# Minibinder replacements against a Bacteroidales RNA polymerase sigma factor

Target, an RNA polymerase sigma factor from Bacteroidales (possibly a single domain): MTREQFVKQVGREQAALRRFLTALCCGDSAEADDIAQETLIKAYLHSSQYDERGQFAAWLMKIAYRVFIDLHRRQKSRTELPIEKALMLQGDNRSDEAFRYQELHSALATLSEMMRTSILLYYMQGYQVKEIAGITDSSESAVRKQLSRGREELRHLLEK

Starting binder: DDDDDDDEEVEEEEEETLEKIKKVKGKKRVKIYKKFAKKYGNSKNAKKVEKVGYYLLITSLLNP

The predicted pose of the binder on its target:
Amino acid sequence: MTREQFVKQVGREQAALRRFLTALCCGDSAEADDIAQETLIKAYLHSSQYDERGQFAAWLMKIAYRVFIDLHRRQKSRTELPIEKALMLQGDNRSDEAFRYQELHSALATLSEMMRTSILLYYMQGYQVKEIAGITDSSESAVRKQLSRGREELRHLLEK
Amino acid sequence: DDDDDDDEEVEEEEEETLEKIKKVKGKKRVKIYKKFAKKYGNSKNAKKVEKVGYYLLITSLLNP
């Protein structure tokens, strides 16, 4: 893939990438932006290795997931920062819609990172189980388990 | 190229998209969302697309 083709593909996909990362970070736009920028840098450095028969969006999501996981692995004891940040946003009720989305962000923060990723890729980005397995470097069986448990957890929290 | 006039049109299309998502089930919801996101996702309407995406997620989890 040429540098010009890469820039064009990023232009098409960056908004969706940032929306995915914002939800993955439970509403922390600053963290999501940092991960997006690192994702794009890494994707650029590896763009000559991209197999153009695949989907650029899924390839980009795979890099983004790795960046997200690596960042959280470096944090001490996985401090549940998304939960704490979601609670802070919850206290800042600017509008009715912000309040409803704070409940979603709080609920997402209770999920493990793999479970949260699988839910967002499946229900928000529309990826199939096979594609999610490729993005998360896991089995289809593991993805189905994460979707089932994540959906049940979120449904329980949001129905209240 | 009058983006200000588009604000009212986007709001109408946003409401139509939310109604369509509410009335359908399963994977059809994400297809409807993606059509809206493709049209408005690379513009000043990014927050509206985010809102519809969250509505999609909540609706899909509560009423699959």
């Amino acid at each position: 893939m040429t540098r010009e083709q890469f820039v064009k593909q990023v232009g098409r996909e960056q908004a969706a990438l940032r929306r995915f990362l914002t939800a993955l970070c439970c509403g922390d736009s600053a963290e999501a932006d940092d991960i997006a920028q690192e994702t794009l840098i890494k994707a650029y450095l590896h763009s000559s290795q991209y197999d153009e028969r695949g989907q650029f969006a899924a390839w980009l999501m795979k890099i983004a997931y790795r960046v997200f996981i690596d960042l959280h692995r470096r944090q001490k004891s996985r401090t549940e920062l998304p939960i704490e940040k979601a609670l802070m946003l919850q206290g800042d009720n600017r509008s009715d819609e912000a309040f409803r989305y704070q409940e979603l962000h709080s609920a997402l923060a209770t999920l493990s990172e793999m479970m949260r990723t699988s839910i967002l890729l499946y229900y928000m980005q529309g990826y199939q189980v096979k594609e999610i397995a490729g993005i998360t470097d896991s089995s289809e069986s593991a993805v189905r388990k994460q979707l089932s448990r994540g959906r049940e957890e979120l449904r329980h929290l949001l129905e209240k | 190229d009058d983006d200000d006039d588009d604000d009212e049109e986007v709001e109408e299309e946003e409401e139509e998209t939310l109604e369509k998502i509410k009335k359908v089930k399963g994977k059809k919801r994400v297809k409807i969302y993606k059509k809206f996101a493709k049209k408005y996702g690379n513009s000043k309407n990014a927050k509206k697309v985010e809102k519809v995406g969250y509505y999609l997620l909540i609706t899909s989890l509560l009423n699959p």

All structures and binding effects described here were predicted by computation, and none was measured.

## Round 1: Y55->M/L57->K

In binder helix 3, L57 rested against target L104 and Y123, while Y55 had no steady partner. Taken together, the replacements appeared to disfavor predicted binding strongly, so the starting design remained the current lead.

No reliable bound arrangement emerged. Putting a charged lysine against a hydrophobic patch was the likelier cause.

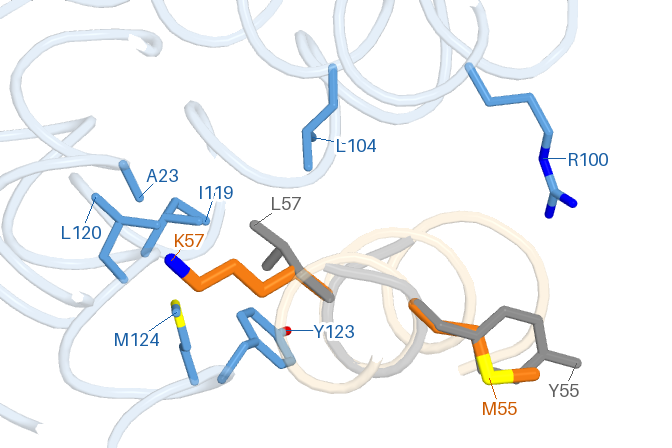
L57->K/Y55->M overlaid on the earlier pose near target L104, Y123 and M124, with old side chains gray, new ones orange and target residues blue. Dashes in these pictures mark polar contacts in a single prediction; the text goes by what most predictions agree on, which may be fewer bonds.

## Round 2: K34->T/Y55->Q/L56->D

K34 in binder helix 2 hydrogen-bonded to the backbone of target Q125. Binder L56 grazed target Y123 and M124, and binder Y55 had no lasting contact. Predicted affinity fell sharply, and the variant was dropped.

The binder could not be placed with confidence. Threonine may have been too short for the backbone bond, and aspartate poorly suited to nonpolar neighbors.

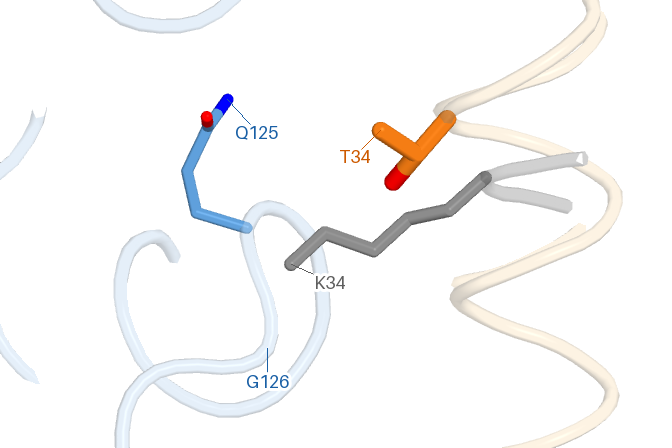
K34->T beside target Q125 and G126.

## Round 3: K27->R/L57->I/L61->I

K27 in binder helix 2 only brushed target Y122 and Q128. In helix 3, L57 lay against target L104 and Y123, and L61 against target Y123, R151 and L154. This set was expected to strengthen the complex, and it became the current lead.

R27 hydrogen-bonded to the backbone of target Y122, G126 and Y127 and leaned on Y122 and G126. Binder I57 met target L104 and M124, while I61 kept the leucine's partners and added target R155. Arginine can donate hydrogen bonds to several carbonyls at once, which plausibly helped, but its share could not be separated from that of the isoleucines.

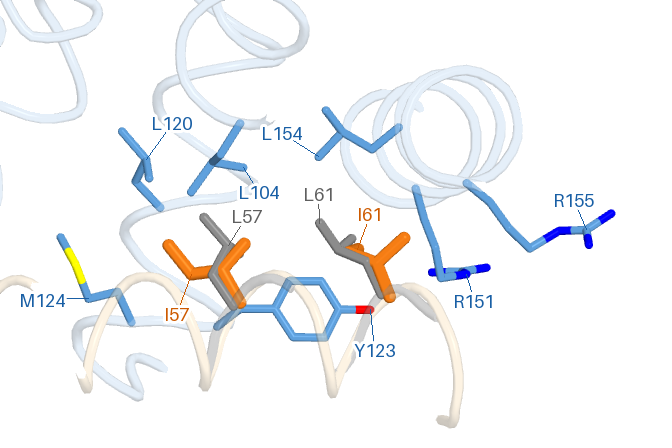
L61->I/L57->I among target L104, Y123, M124, R151, L154 and R155.

## Round 4: Y54->F/I57->N/I61->V

Y54 in binder helix 3 nestled against target Y101, L104 and H105, hydrogen-bonding to the histidine. I57 touched target L104 and M124, and I61 touched target Y123, R151, L154 and R155. As a group, the replacements appeared highly unfavorable to modelled binding and were discarded.

No dependable pose was found. The missing hydroxyl, a polar amide at 57 and a smaller side chain at 61 could each have contributed.

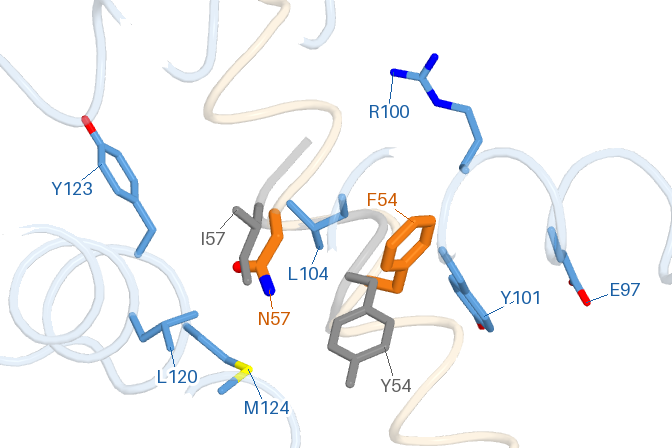
Y54->F/I57->N overlaid on the earlier pose near target Y101, L104 and M124.

## Round 5: N42->E/Y54->P

N42, in a binder loop, skimmed target G11 and A15, while Y54 engaged target Y101, L104 and H105. Computed affinity fell relative to the current lead, which was retained.

E42 had no steady partner, and P54 kept target Y101 and L104 but lost H105. Binder E50 took over from K51 against target Y101, adding a hydrogen bond, and binder V30 reached target M124. These gains may have cushioned both the loss of the ring and proline's tendency to distort helices.

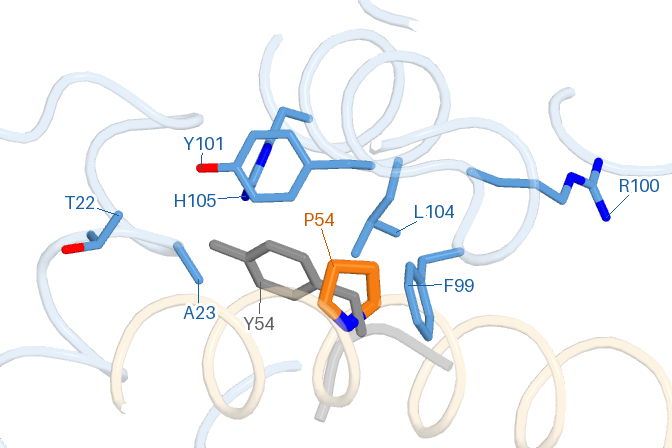
Y54->P near target Y101, L104 and H105.

## Round 6: V49->E/L56->W

In binder helix 3, V49 sat against target R19, and L56 lightly touched target Y123 and M124. The pair was expected to weaken the complex greatly and was not kept.

The binder's placement became uncertain. Glutamate might have paired with the target arginine, but lost nonpolar packing or tryptophan's bulk may have outweighed any attraction.

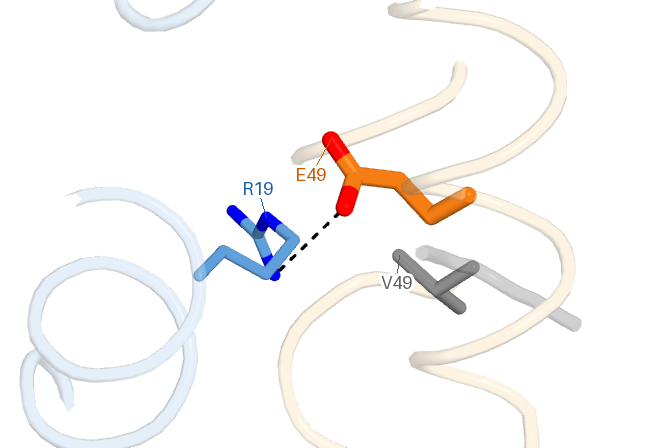
V49->E beside target R19.

## Round 7: I58->Q/I61->Y

I58 in binder helix 3 contacted target R100 and L104, while I61 contacted target Y123, R151, L154 and R155. Together, the replacements appeared to disfavor predicted binding, and the current lead stood.

Q58 kept only target L104, and Y61 exchanged target Y123 for E159. Binder R27 lost its bond to target Y122, I57 left target L104, and L62 left target R155. New helix 2 contacts with target Y123, M124 and Q128 did not compensate. The larger ring may have shifted helix 3.

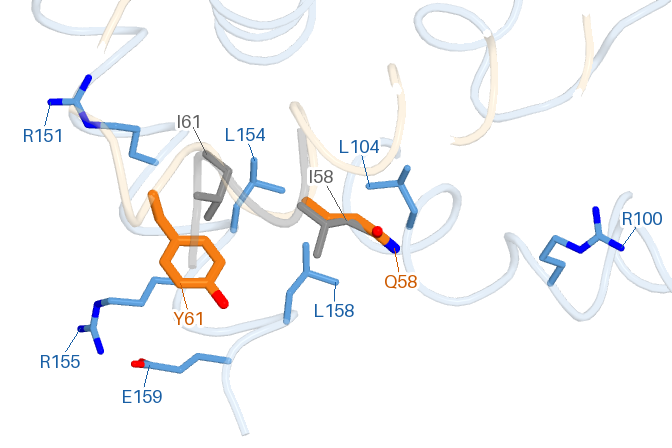
I61->Y/I58->Q near target L104, R151, L154, R155 and E159.

## Round 8: K47->W/Y54->E

K47 in binder helix 3 had no stable target contact, whereas Y54 lay among target Y101, L104 and H105. Predicted affinity dropped steeply, and the variant was set aside.

No convincing complex formed. A carboxylate was probably costly to bury where the aromatic ring had been.

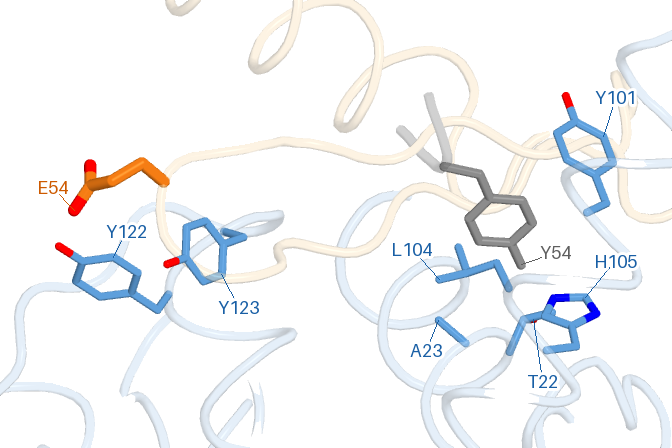
Y54->E overlaid on the earlier pose near target Y101, L104 and H105.

## Round 9: R27->L/V30->L/I58->P

Binder R27 bonded to the target backbone at Y122, G126 and Y127, and its helix 2 neighbor V30 covered target G126. I58 met target R100 and L104. The set was expected to weaken the complex severely and was rejected.

L27 made no steady contact, L30 still covered target G126, and P58 retained only target L104. Leucine's side chain cannot donate hydrogen bonds, and proline may also have disturbed helix 3.

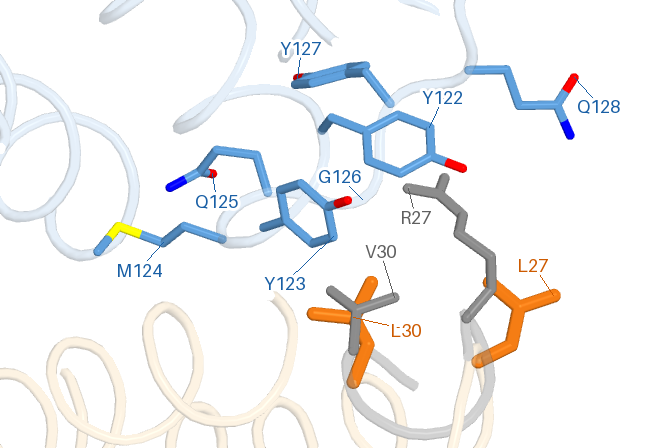
V30->L/R27->L near target Y122, G126 and Y127.

## Round 10: N42->I/Y54->L/I61->E

Binder N42 grazed target G11 and A15, Y54 occupied the site around target H105, and I61 the site around target L154. In combination, the replacements appeared to disfavor computed binding heavily and were not adopted.

The pose was unresolved. Losing the bond to target H105 while placing a charge beside target L154 probably undermined both sites.

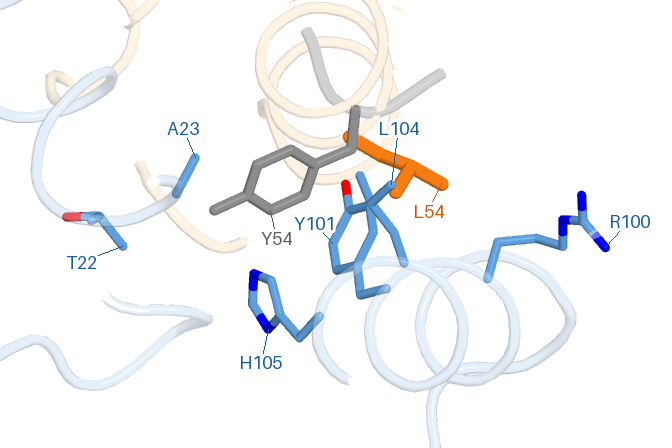
Y54->L overlaid on the earlier pose near target Y101, L104 and H105.

## Round 11: E14->K/Y33->Q/I58->Y

E14 in binder helix 1 had no regular target partner. Y33 in helix 2 hydrogen-bonded to target R19, and I58 lay against target R100 and L104. Modelled affinity fell far below that of the current lead, which stayed.

No trustworthy pose was obtained. Glutamine may have lacked the reach for target R19, and tyrosine may have crowded position 58.

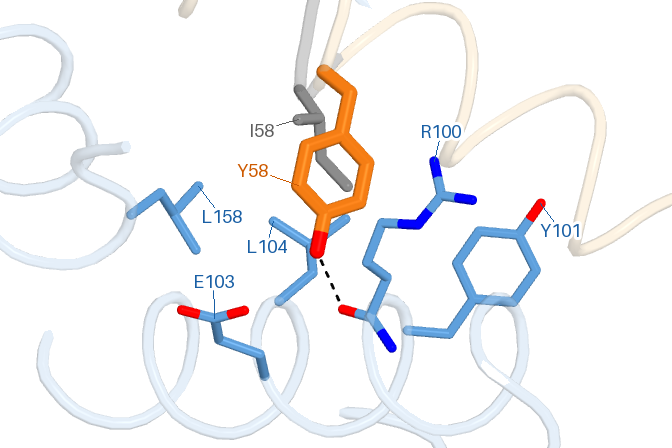
I58->Y near target R100, L104 and L158.

## Round 12: R27->Y/V30->Q/I57->Y

Binder R27 and V30 held the target loop around G126, while I57 touched target L104 and M124. These replacements were expected to leave a much weaker complex and were dropped.

The binder found no well-defined position. Tyrosine probably could not reproduce arginine's backbone bonds at 27, and it may have been too bulky at 57.

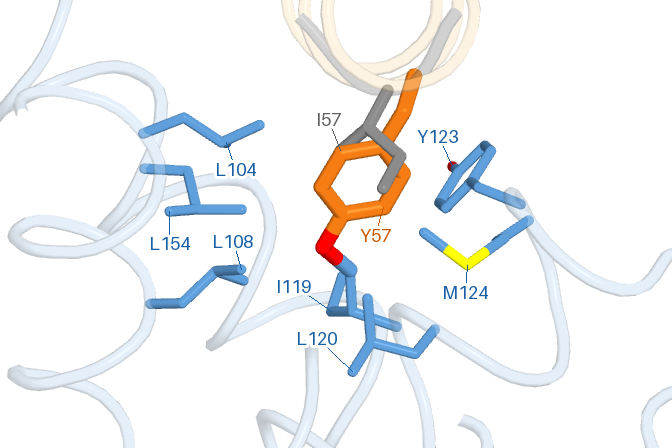
I57->Y among target L104, L120, Y123 and M124.

## Round 13: R27->M/V30->Q/V49->Q

Binder R27 bonded to the backbone of target Y122, G126 and Y127, V30 rested on target G126, and V49 on target R19. Taken as a set, the replacements appeared to disfavor predicted binding markedly and went no further.

M27 merely brushed target G126, Q49 lost target R19, and binder K34 lost its bond to target Q125. Q30 kept target G126 and gained a bond to the backbone of target Y123, apparently too little to offset those losses.

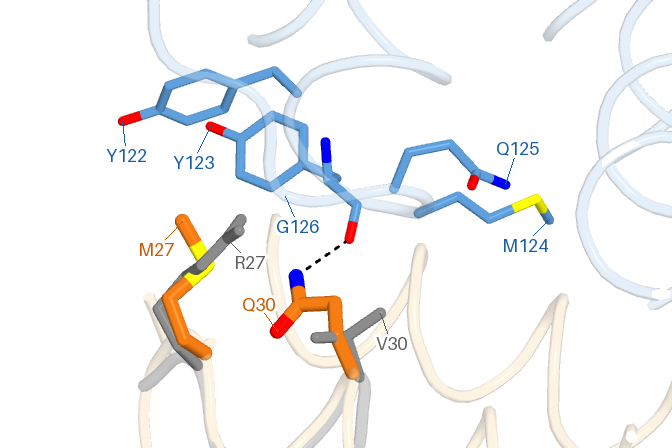
R27->M/V30->Q near target Y123, Q125 and G126, with the old binder overlaid on the new pose.

## Round 14: V49->D/Y54->N

Binder V49 touched target R19, and Y54 touched target Y101, L104 and H105. Predicted affinity fell by a wide margin, leaving the current lead in place.

D49 still lay against target R19. N54 hydrogen-bonded to that arginine but kept only target L104 of the tyrosine's partners. Binder R27 also lost its bonds to target Y122 and Y127 and its packing against G126, suggesting that the changes in helix 3 unsettled helix 2.

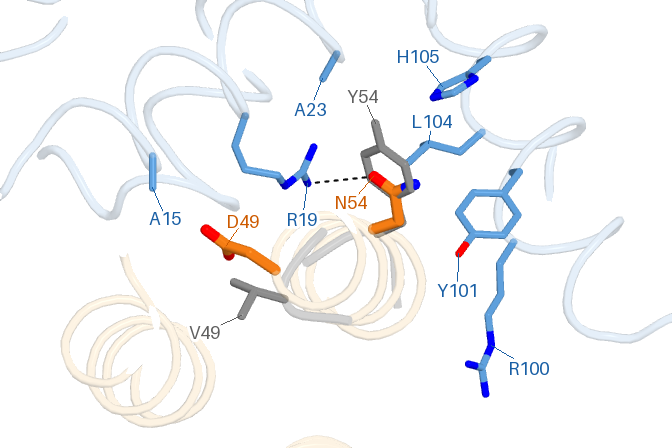
Y54->N/V49->D near target R19, Y101, L104 and H105.

## Round 15: K51->Y/S60->L

In binder helix 3, K51 leaned on target Y101 and S60 on target Y123. The pair was expected to weaken the complex greatly and was not carried forward.

Y51 contacted target E97 and Y101, bonding to the latter through its own backbone, and L60 stayed against target Y123. Binder R27 lost its packing against target G126, but the contacts did not explain so large a decline.

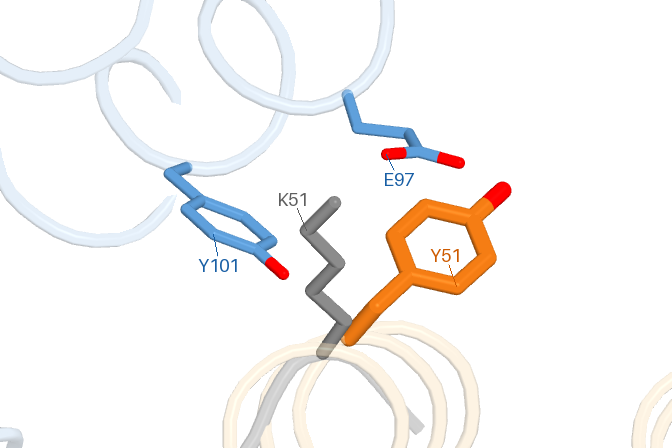
K51->Y beside target E97 and Y101.

## Round 16: Y54->A/I58->L/L62->P

Binder Y54 and I58 flanked target L104, while L62, near the end of helix 3, met target R155, L158 and E159. Jointly, the replacements appeared very unfavorable to modelled binding and were discarded.

No binding mode could be assigned with confidence. Alanine removed the ring and hydroxyl, and proline may have frayed the helix end.

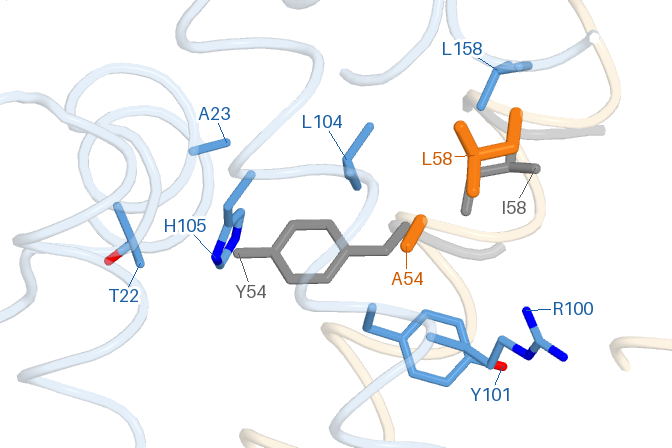
Y54->A/I58->L near target R100, Y101, L104 and H105.

## Round 17: K20->E/E50->Q

K20 in binder helix 1 had no steady target contact, and E50 in helix 3 only skimmed target R19 and T22. Predicted affinity rose, and this variant became the current lead.

Q50 settled against target R19 and T22 and hydrogen-bonded to the R19 backbone, while binder E20 remained without a partner. Unlike glutamate, glutamine can donate a hydrogen bond to a carbonyl, a plausible source of the gain, although neither replacement was tested alone.

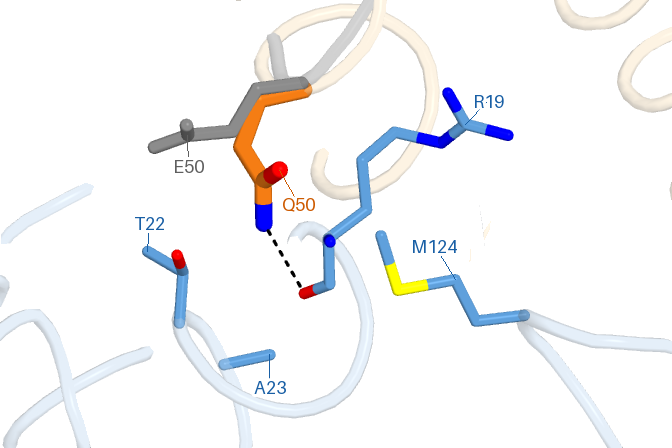
E50->Q beside target R19 and T22.

## The design with K20->E/K27->R/E50->Q/L57->I/L61->I

The best design combined rounds 3 and 17. It had a confidently modelled interface and was predicted to bind far better than the starting binder.

Final binder: DDDDDDDEEVEEEEEETLEEIKKVKGRKRVKIYKKFAKKYGNSKNAKKVQKVGYYLIITSILNP

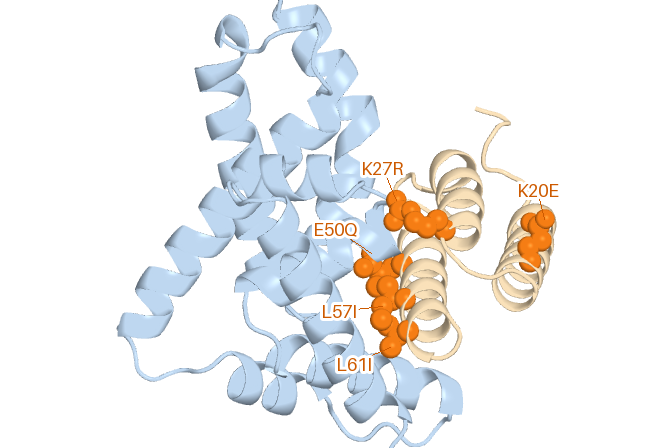
The whole final complex, with the target pale blue, the binder pale orange and side chains that differ from the start as orange spheres.

## What the predictions favored

The predictions favored a largely hydrophobic face on binder helix 3. Tyrosine at 54 supplied both a ring to pack against target Y101 and L104 and a hydrogen bond to target H105. Medium-sized aliphatic side chains filled out the face: I57 and I58 around target L104, I61 against target Y123 and L154, and L62 against target L158.

Hydrogen-bond donors suited the edges. Binder R27 and K34 engaged the target backbone from Q125 to Y127, with binder V30 covering target G126. Binder Y33 and Q50 bonded to target R19, with binder V49 packed alongside.

Predicted binding suffered in every variant that replaced binder Y54, R27 or V49, put polar, charged or aromatic side chains at 57, 58 or 61, or introduced proline into helix 3. It also suffered with K51->Y/S60->L. Because replacements always came in groups, these preferences for individual positions remained inferences.